Shaping a nanobody against a bacterial SMI1/KNR4 family protein

The target, an SMI1/KNR4 family protein: MNKDLEAFKEHLSWLIHPSQIDTVSEAEISLSPKFTDTFPILTDLISQARVLNLDIDHQPHRLFSWTNKNHEIFGWLNKTEPDFTSPLPFIEEHRLLLDEIGGIRESFNQPHPSLSNNQEFMFLGSECSLGINDWDDHYEDLCNNENQLPIDFKNFITFVIEANGNATVYDPKTKEVFLFAHDHAFDNVDFLENQPEYTFHTFHNITYFADYVEALAQEWKNELL

The starting binder, a nanobody (VHH): DVQLVESGGGLVQAGGSLGLSCAASGTISGYFLWGWYRQAPGKQREMVATSLSDDRSIYADSAKGRFTISRDNAKNTVYLQMNSLKPEDTAVYYCNYFVWPGRGGSEKYWGQGTQVTVSS

Predicted starting complex, target first:
């Protein structure tokens, strides 16, 4: 009886009924030198994971599981998308992440969140979208009414969506990450200068997409037993 | 599915007042923006006032001090009280409901619009 599969079923059966799980097998993850160079903290975190391959509704997934300091299992359900194609201008670092570990479909028992809360997905290529999660008109209206010059957001990629509509995005030209949020969700963000309140924010000590991924990995690694 | 029904538009003399209302049929759970936009002939549609689901209100500069947005959740209705109207306020006023219902992504609904005409 696999404890990681039992923990997954306990925490995620509200989303994925056990009858949707077609196959389960143990797995090892081999990470390329390029992945290891790009994401050293994430590499260390993944190297400590127990990994199961799951087919859910005939779609390939990976369950990454860890044990925290309270002896509870916490983890990521990642979706691998081998046939996925997209016209979105994903940066190399994002493609590398998706190719080697997949995007996060769902998390359970996550550490106290400092980057996103109650998120619908993270990084998952098929769920990413262009722009700022349909906040486009609202943002431009606020900028016009406050005589602020809007930043050029139309080519940004939304790679995290929270259930309340907050979105985390990056500029594919600069690789810079921003939070677009209609509320204050976290202590570790600041309003972007010369922009309306409750639009773009920056994260403390996070500039680029790779920094964001590494900050997420560090947050999870801090809870390892 | 949400449908928006607007009322209250019409013709008024400069300095006058009008109240607009927008009733929604049905509800969708989630964070929402519910408000009013307007479009004058030959101009782009612009936000006038927006009521947020957390009870904050946002106003365009052109509306501040003259217009008041309010919401009655029991009647599922949003209101725009427009005072001290100017000829420049002449436009079609649209109700807009924008919502994030969870894993279904975002949804946006518009009313058909109501004409407000302010004569000089």
């Amino acid at each position: 009886m696999n404890k990681d599969l039992e923990a997954f079923k306990e925490h995620l059966s509200w989303l994925i009924h056990p009858s949707q799980i077609d196959t389960v097998s143990e797995a090892e993850i081999s990470l390329s030198p390029k992945f290891t160079d790009t994401f050293p903290i994430l590499t260390d975190l993944i190297s400590q994971a127990r990994v199961l391959n799951l087919d859910i509704d005939h779609q390939p997934h990976r369950l990454f599981s860890w044990t925290n300091k309270n002896h509870e299992i916490f983890g990521w359900l990642n979706k691998t998308e081998p046939d996925f194609t997209s016209p979105l201008p994903f940066i190399e670092e994002h493609r590398l992440l998706l190719d080697e570990i997949g995007g996060i479909r769902e998390s359970f028992n996550q550490p106290h969140p400092s980057l996103s809360n109650n998120q619908e997905f993270m990084f998952l290529g098929s769920e990413c979208s262009l722009g700022i999660n349909d906040w486009d008109d609202h943002y431009e209206d606020l900028c016009n009414n406050e005589n602020q010059l809007p930043i050029d957001f139309k080519n940004f990629i939304t790679f995290v969506i929270e259930a309340n509509g907050n979105a985390t995005v990056y500029d594919p030209k600069t690789k810079e990450v921003f939070l677009f949020a209609h509320d204050h969700a976290f202590d570790n963000v600041d309003f972007l200068e010369n922009q309306p309140e409750y639009t773009f924010h920056t994260f403390h000590n996070i500039t680029y997409f790779a920094d964001y991924v590494e900050a997420l990995a560090q947050e999870w690694k801090n809870e390892l037993l | 599915d949400v449908q928006l029904v607007e009322s209250g538009g019409g013709l008024v003399q400069a300095g006058g007042s009008l109240g607009l209302s927008c009733a929604a049929s049905g509800t969708i759970s989630g964070y929402f923006l519910w408000g009013w936009y307007r479009q004058a002939p030959g101009k782009q549609r612009e936000m006038v006032a927006t009521s947020l689901s957390d009870d904050r209100s946002i106003y365009a500069d052109s509306a501040k001090g003259r217009f008041t947005i309010s919401r009655d959740n029991a009647k599922n209705t949003v209101y725009l009280q427009m005072n001290s109207l100017k000829p420049e306020d002449t436009a079609v006023y649209y109700c807009n409901y924008f919502v994030w219902p969870g894993r279904g992504g975002s949804e946006k609904y518009w009313g058909q619009g109501t004409q407000v005409t302010v004569s000089s």

The target site includes helical residues (Trp14, Leu15 and several from Trp135 to Asn145), strand residues (Glu106, Glu120, Gly165) and loop residues (among them Asp134, Asn164, His182 and Tyr198). Numbering is sequential along each chain and follows no antibody scheme.

Every structure here is predicted, and every binding outcome is inferred from those predictions without measurement. Each mutant is made from, and compared with, the best design so far, called the template.

1. R56N, in the binder's CDR2 loop, is predicted to bind less tightly than the template. Neither the starting design nor the mutant can be placed reliably on the target, so contacts cannot explain the difference. Arg56 stays.

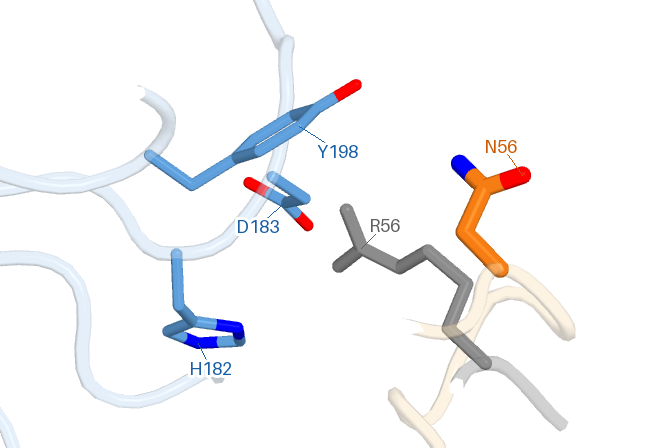
R56N near target His182, Asp183 and Tyr198, with the old side chain gray, the new one orange and target residues blue. In every panel, a dashed line is a polar contact in that particular model; a bond that most other predictions lack is treated as absent in the text.

2. Under R103V, in CDR3, the interface is expected to weaken. A long, positive side chain becomes short and hydrophobic, but the binding geometry is uncertain both before and after. The substitution is dropped.

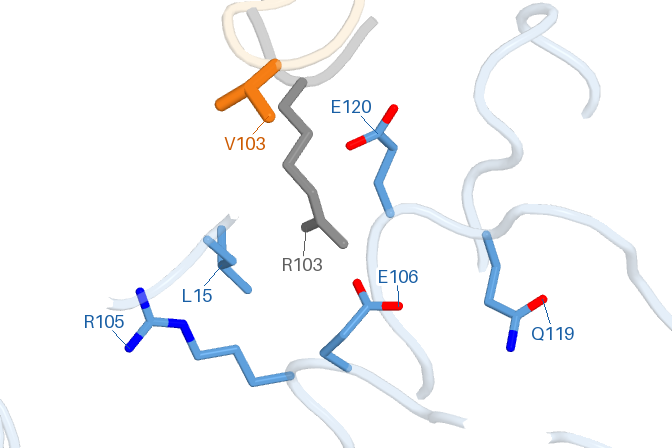
R103V with target Leu15, Glu106 and Glu120.

3. Were the binder to take on R103I, the predicted result would be a loss of binding. Like valine, isoleucine is branched and uncharged, and again there is no dependable complex to interpret. The starting design remains the template.

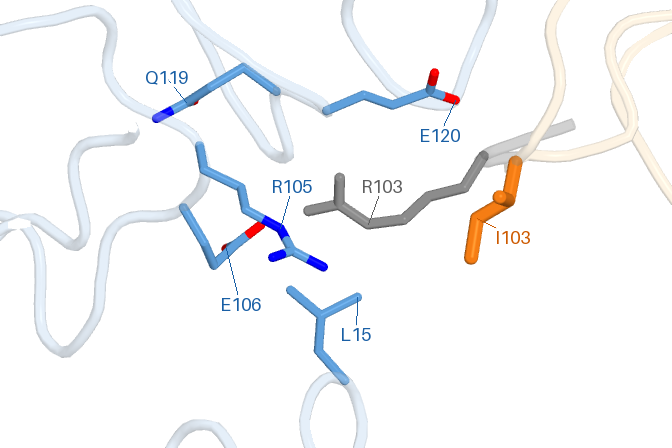
R103I with target Leu15, Glu106 and Glu120.

4. The computed call for L52Y, in CDR2, is a large gain. With leucine the binder has no settled position; with tyrosine it docks, and Tyr52 hydrogen-bonds to target His138 while lying against target His182. An aromatic ring tipped with a hydroxyl plausibly suits these histidines, offering a flat surface to one and a polar partner to the other. This mutant becomes the template.

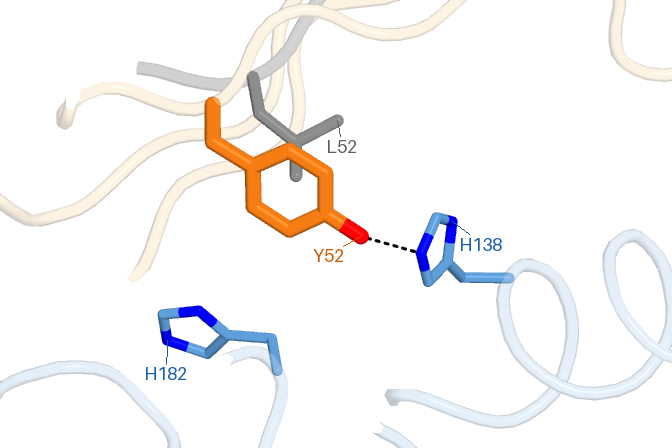
L52Y with target His138 and His182.

5. Modelled with the target, R56D appears to be a far weaker binder. In the template, Arg56 hydrogen-bonds to the backbone and side chain of target His182 and rests against target Asp183. With aspartate, the docking becomes uncertain. Losing a long hydrogen-bond donor probably hurts, and a negative charge near Asp183 may add repulsion. Arg56 is kept.

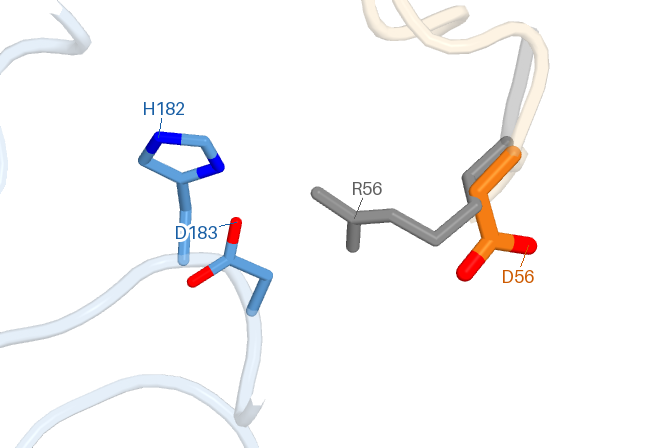
R56D with target His182 and Asp183.

6. Adding R56Y is predicted to make binding much weaker. The binder again loses its defined placement, although tyrosine brings no negative charge. Together with the asparagine and aspartate mutants, this suggests that the target's His182 loop favors arginine's flexible reach and donor groups. The template is unchanged.

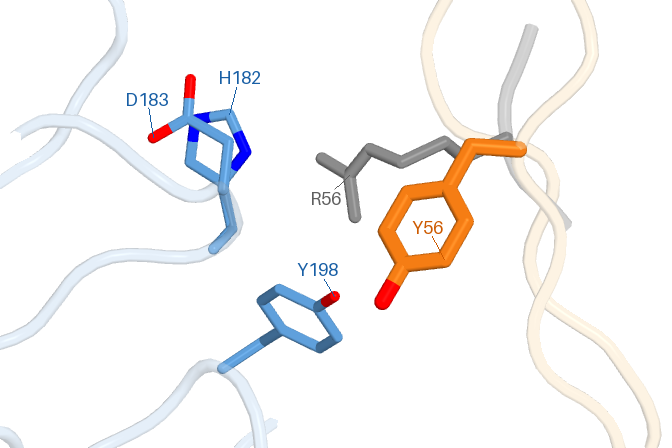
R56Y, overlaid on the earlier design's pose, with target His182, Asp183 and Tyr198.

7. The modelled complex with Y52Q is less tight than the template's. Glutamine loses tyrosine's hydrogen bond to target His138 and only grazes target His182. Hydrogen bonds also vanish from binder Tyr31 and Arg56 to the His182 side chain, and from the binder's Asp61 backbone to target Asn145. Tyr52 seems to steady the surrounding interface, and it stays.

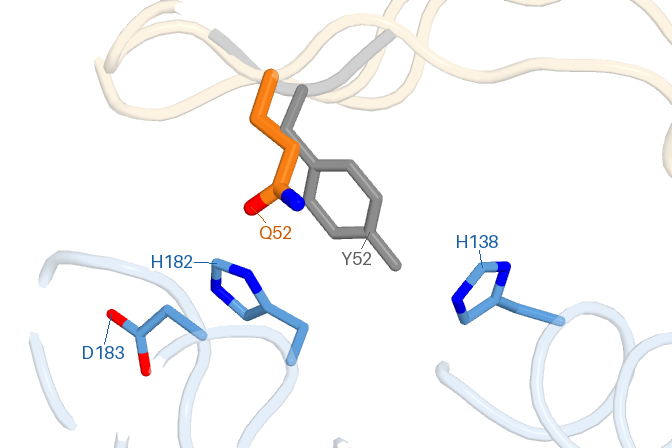
Y52Q with target His138, His182 and Asp183.

8. Under R103T, the interface is predicted to become weaker. Binder Arg103 forms a salt bridge with target Glu106, lies along target Glu120 and shares hydrogen bonds with it that involve each residue's backbone. Threonine makes no lasting contact. This acidic patch apparently calls for length and positive charge, which would also fit the valine and isoleucine results. Arg103 is retained.

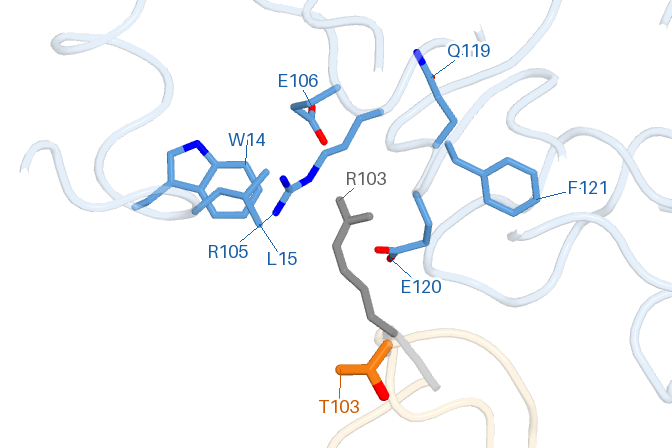
R103T with target Leu15, Glu106, Gln119 and Glu120.

9. Were the binder to take on W100F, in CDR3, the expected result would be improved binding. Tryptophan contacts target Trp135 and Gly165 and hydrogen-bonds to the backbone of target Asn133. Phenylalanine gives up that bond, keeps the packing and also meets target Asn164. The smaller ring may fit well enough to outweigh the lost bond. W100F joins the template.

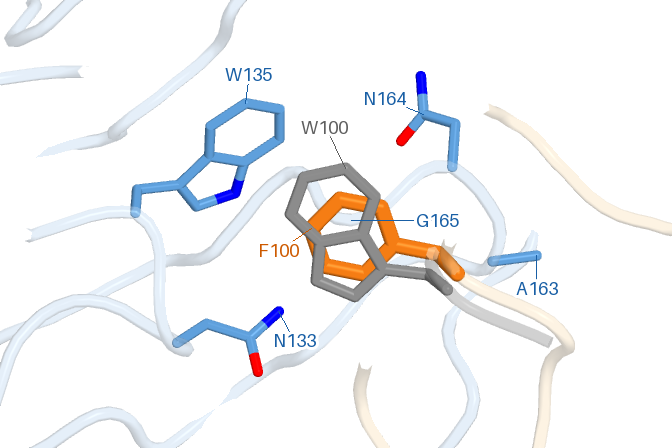
W100F with target Asn133, Trp135, Asn164 and Gly165.

10. The predicted call for P101L with G102Y, both in CDR3, is a large gain. Binder Pro101 has no persistent contact, and Leu101 merely brushes target Glu120. Binder Gly102 only skims that glutamate, whereas Tyr102 settles against target Trp14 and Ala163. Elsewhere, binder Arg103 gains packing with target Leu15, and binder Ser106 loses packing with target Asp134. The new aromatic surface is a tempting explanation, but replacing proline and glycine also alters the shapes a loop can adopt, so neither substitution can be credited alone. Both are carried forward.

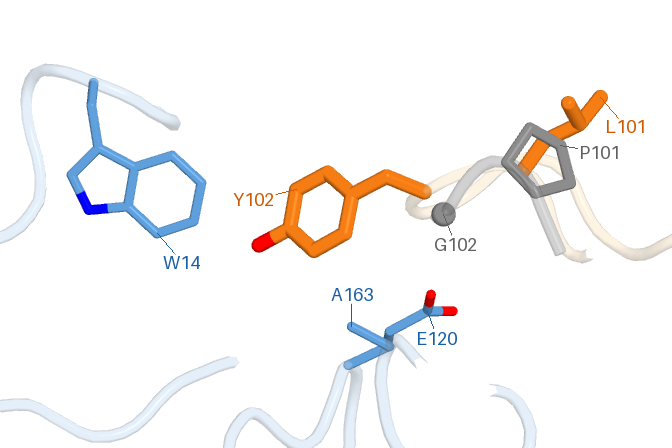
P101L and G102Y with target Trp14, Glu120 and Ala163.

11. In the modelled complex, L33F, in CDR1, looks like a weaker binder. Leucine touches both Trp135 and His138 on the target, while phenylalanine keeps only Trp135. Binder Tyr31 also loses its hydrogen bond to target His182. The rigid ring may be too bulky to sit against this helix as leucine does. Leu33 stays.

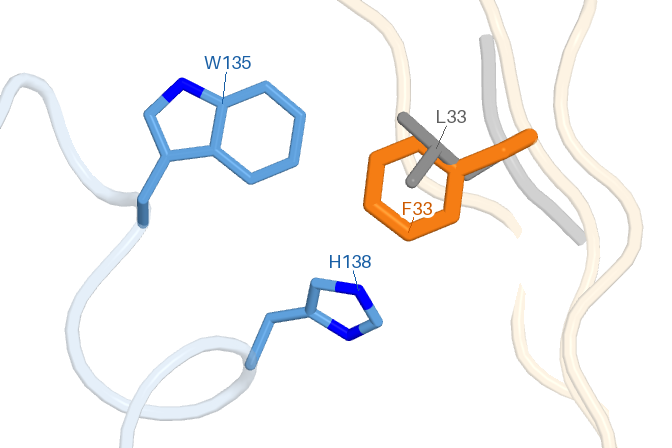
L33F with target Trp135 and His138.

12. Adding Y31F, in CDR1, is expected to leave binding about the same. Either ring lies against target Asn164 and His182. The hydrogen bond to His182 disappears with the hydroxyl, and binder Tyr37 gains packing with target Asp141. That bond therefore seems dispensable, so its loss is unlikely to explain the L33F result by itself. The template keeps Tyr31.

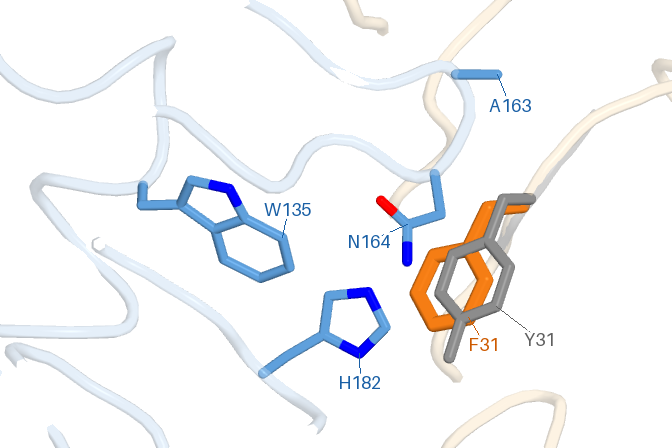
Y31F with target Trp135, Ala163, Asn164 and His182.

13. The Y59F mutant, in CDR2, is predicted to bind about as tightly as the template. Both residues hydrogen-bond to target Asn145 through their own backbone, which probably explains why the hydroxyl matters little. Binder Tyr37 again picks up packing with target Asp141, without evident benefit. Tyr59 remains.

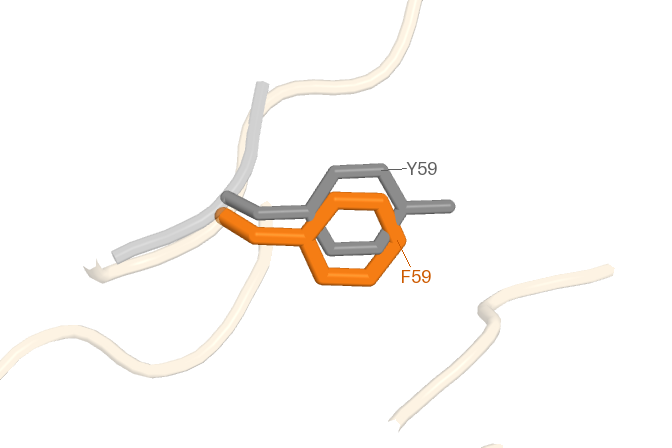
Y59F, with no target residue near enough to be drawn.

14. Under Y31R, the computed interface weakens. Arginine still reaches target Asn164 but loses both the packing and the hydrogen bond with target His182. Since phenylalanine is tolerated here, the ring's contact with the histidine is the likelier thing to matter. The substitution is dropped.

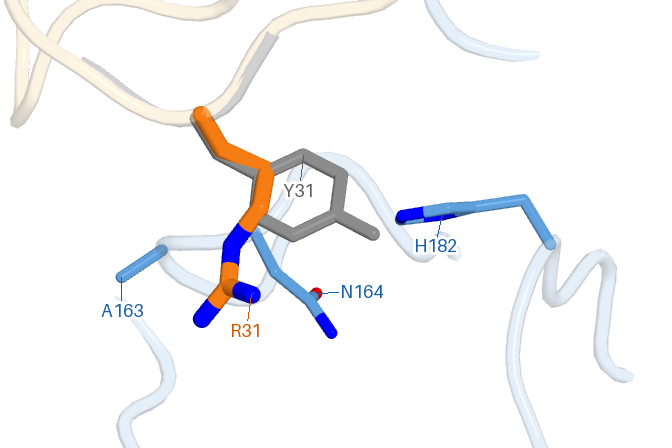
Y31R with target Ala163, Asn164 and His182.

15. Were the binder to take on Y52F and R56Y together, the predicted result would be a large loss of binding. Phe52 stays against target His182 but cannot hydrogen-bond to target His138. Tyr56 keeps the contact that arginine now makes with target Tyr198 but loses the bond to the His182 backbone. Binder Thr50 also parts from His138. Packing alone seems insufficient here, although the loss cannot be divided between the substitutions, and R56Y is already damaging by itself in an earlier template. Neither is kept.

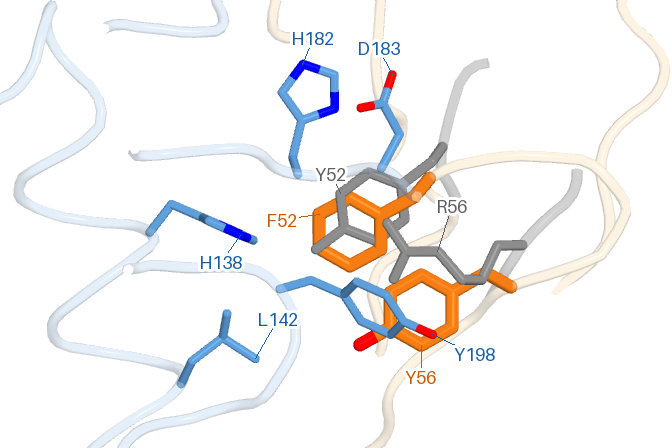
Y52F and R56Y with target His138, His182 and Tyr198.

16. The computed call for F98K, in CDR3, is essentially no change. Phenylalanine rests on target Asp134 and Trp135, whereas lysine hydrogen-bonds to the Asp134 backbone. Binder Arg56 trades packing with target Tyr198 for a bond to the target's His182 side chain, and binder Tyr102 exchanges target Trp14 for Glu120. Binder Arg103 gains a bond to the backbone of target Arg105, while binder Met47 leaves target Leu142. These shifts may roughly cancel, and Phe98 stays.

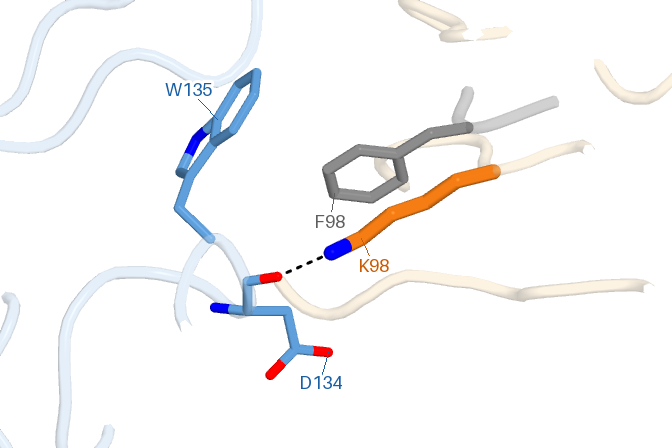
F98K with target Asp134 and Trp135.

17. Modelled with the target, F100V appears to bind more weakly. Valine keeps phenylalanine's contacts with target Trp135 and Gly165 but misses target Asn164. Binder Tyr102 and Arg103 lose their packing with target Trp14 and Leu15, respectively, though binder Tyr37 gains packing with target Asp141. With tryptophan also less favored, a medium-sized ring seems to fill this spot best and may help position the rest of CDR3. Phe100 is retained.

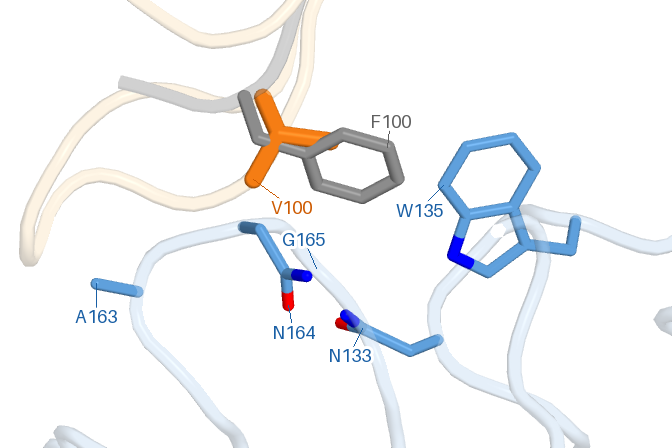
F100V with target Trp135, Asn164 and Gly165.

The best design overall is mutant 10, which carries L52Y, W100F, P101L and G102Y. Its interface is confidently modelled, and it is predicted to bind far better than the starting nanobody.

Its sequence: DVQLVESGGGLVQAGGSLGLSCAASGTISGYFLWGWYRQAPGKQREMVATSYSDDRSIYADSAKGRFTISRDNAKNTVYLQMNSLKPEDTAVYYCNYFVFLYRGGSEKYWGQGTQVTVSS

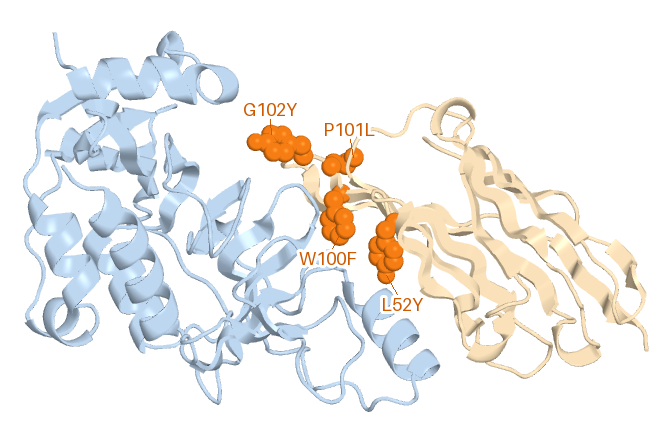
The whole final complex, with the target pale blue, the binder pale orange and side chains that differ from the start as orange spheres.

The predictions favor a binder that engages the target's histidines, its Trp135 surface and its acidic patch together. Around target His138 and His182, they favor tyrosine at binder position 52, arginine at 56, leucine at 33 and an aromatic ring at 31. Against target Trp135, Asn164 and Gly165, they prefer phenylalanine at 100. Binder Leu101 and Tyr102 are favored as a pair, with the tyrosine reaching target Trp14 and Ala163, while binder Arg103 supplies length and positive charge for target Glu106 and Glu120. The binder's framework residues Tyr37, Met47 and Asp61 contact the target helix from Asp141 to Asn145, and binder Lys108 forms a salt bridge with target Asp137, but these positions are untested.

The models tolerate removing the hydroxyl at binder position 31 or 59, or placing lysine at 98. They argue against replacing the arginine at 56 or 103, giving up the ring at 31 or 52, enlarging 33 to phenylalanine, and making 100 as large as tryptophan or as small as valine.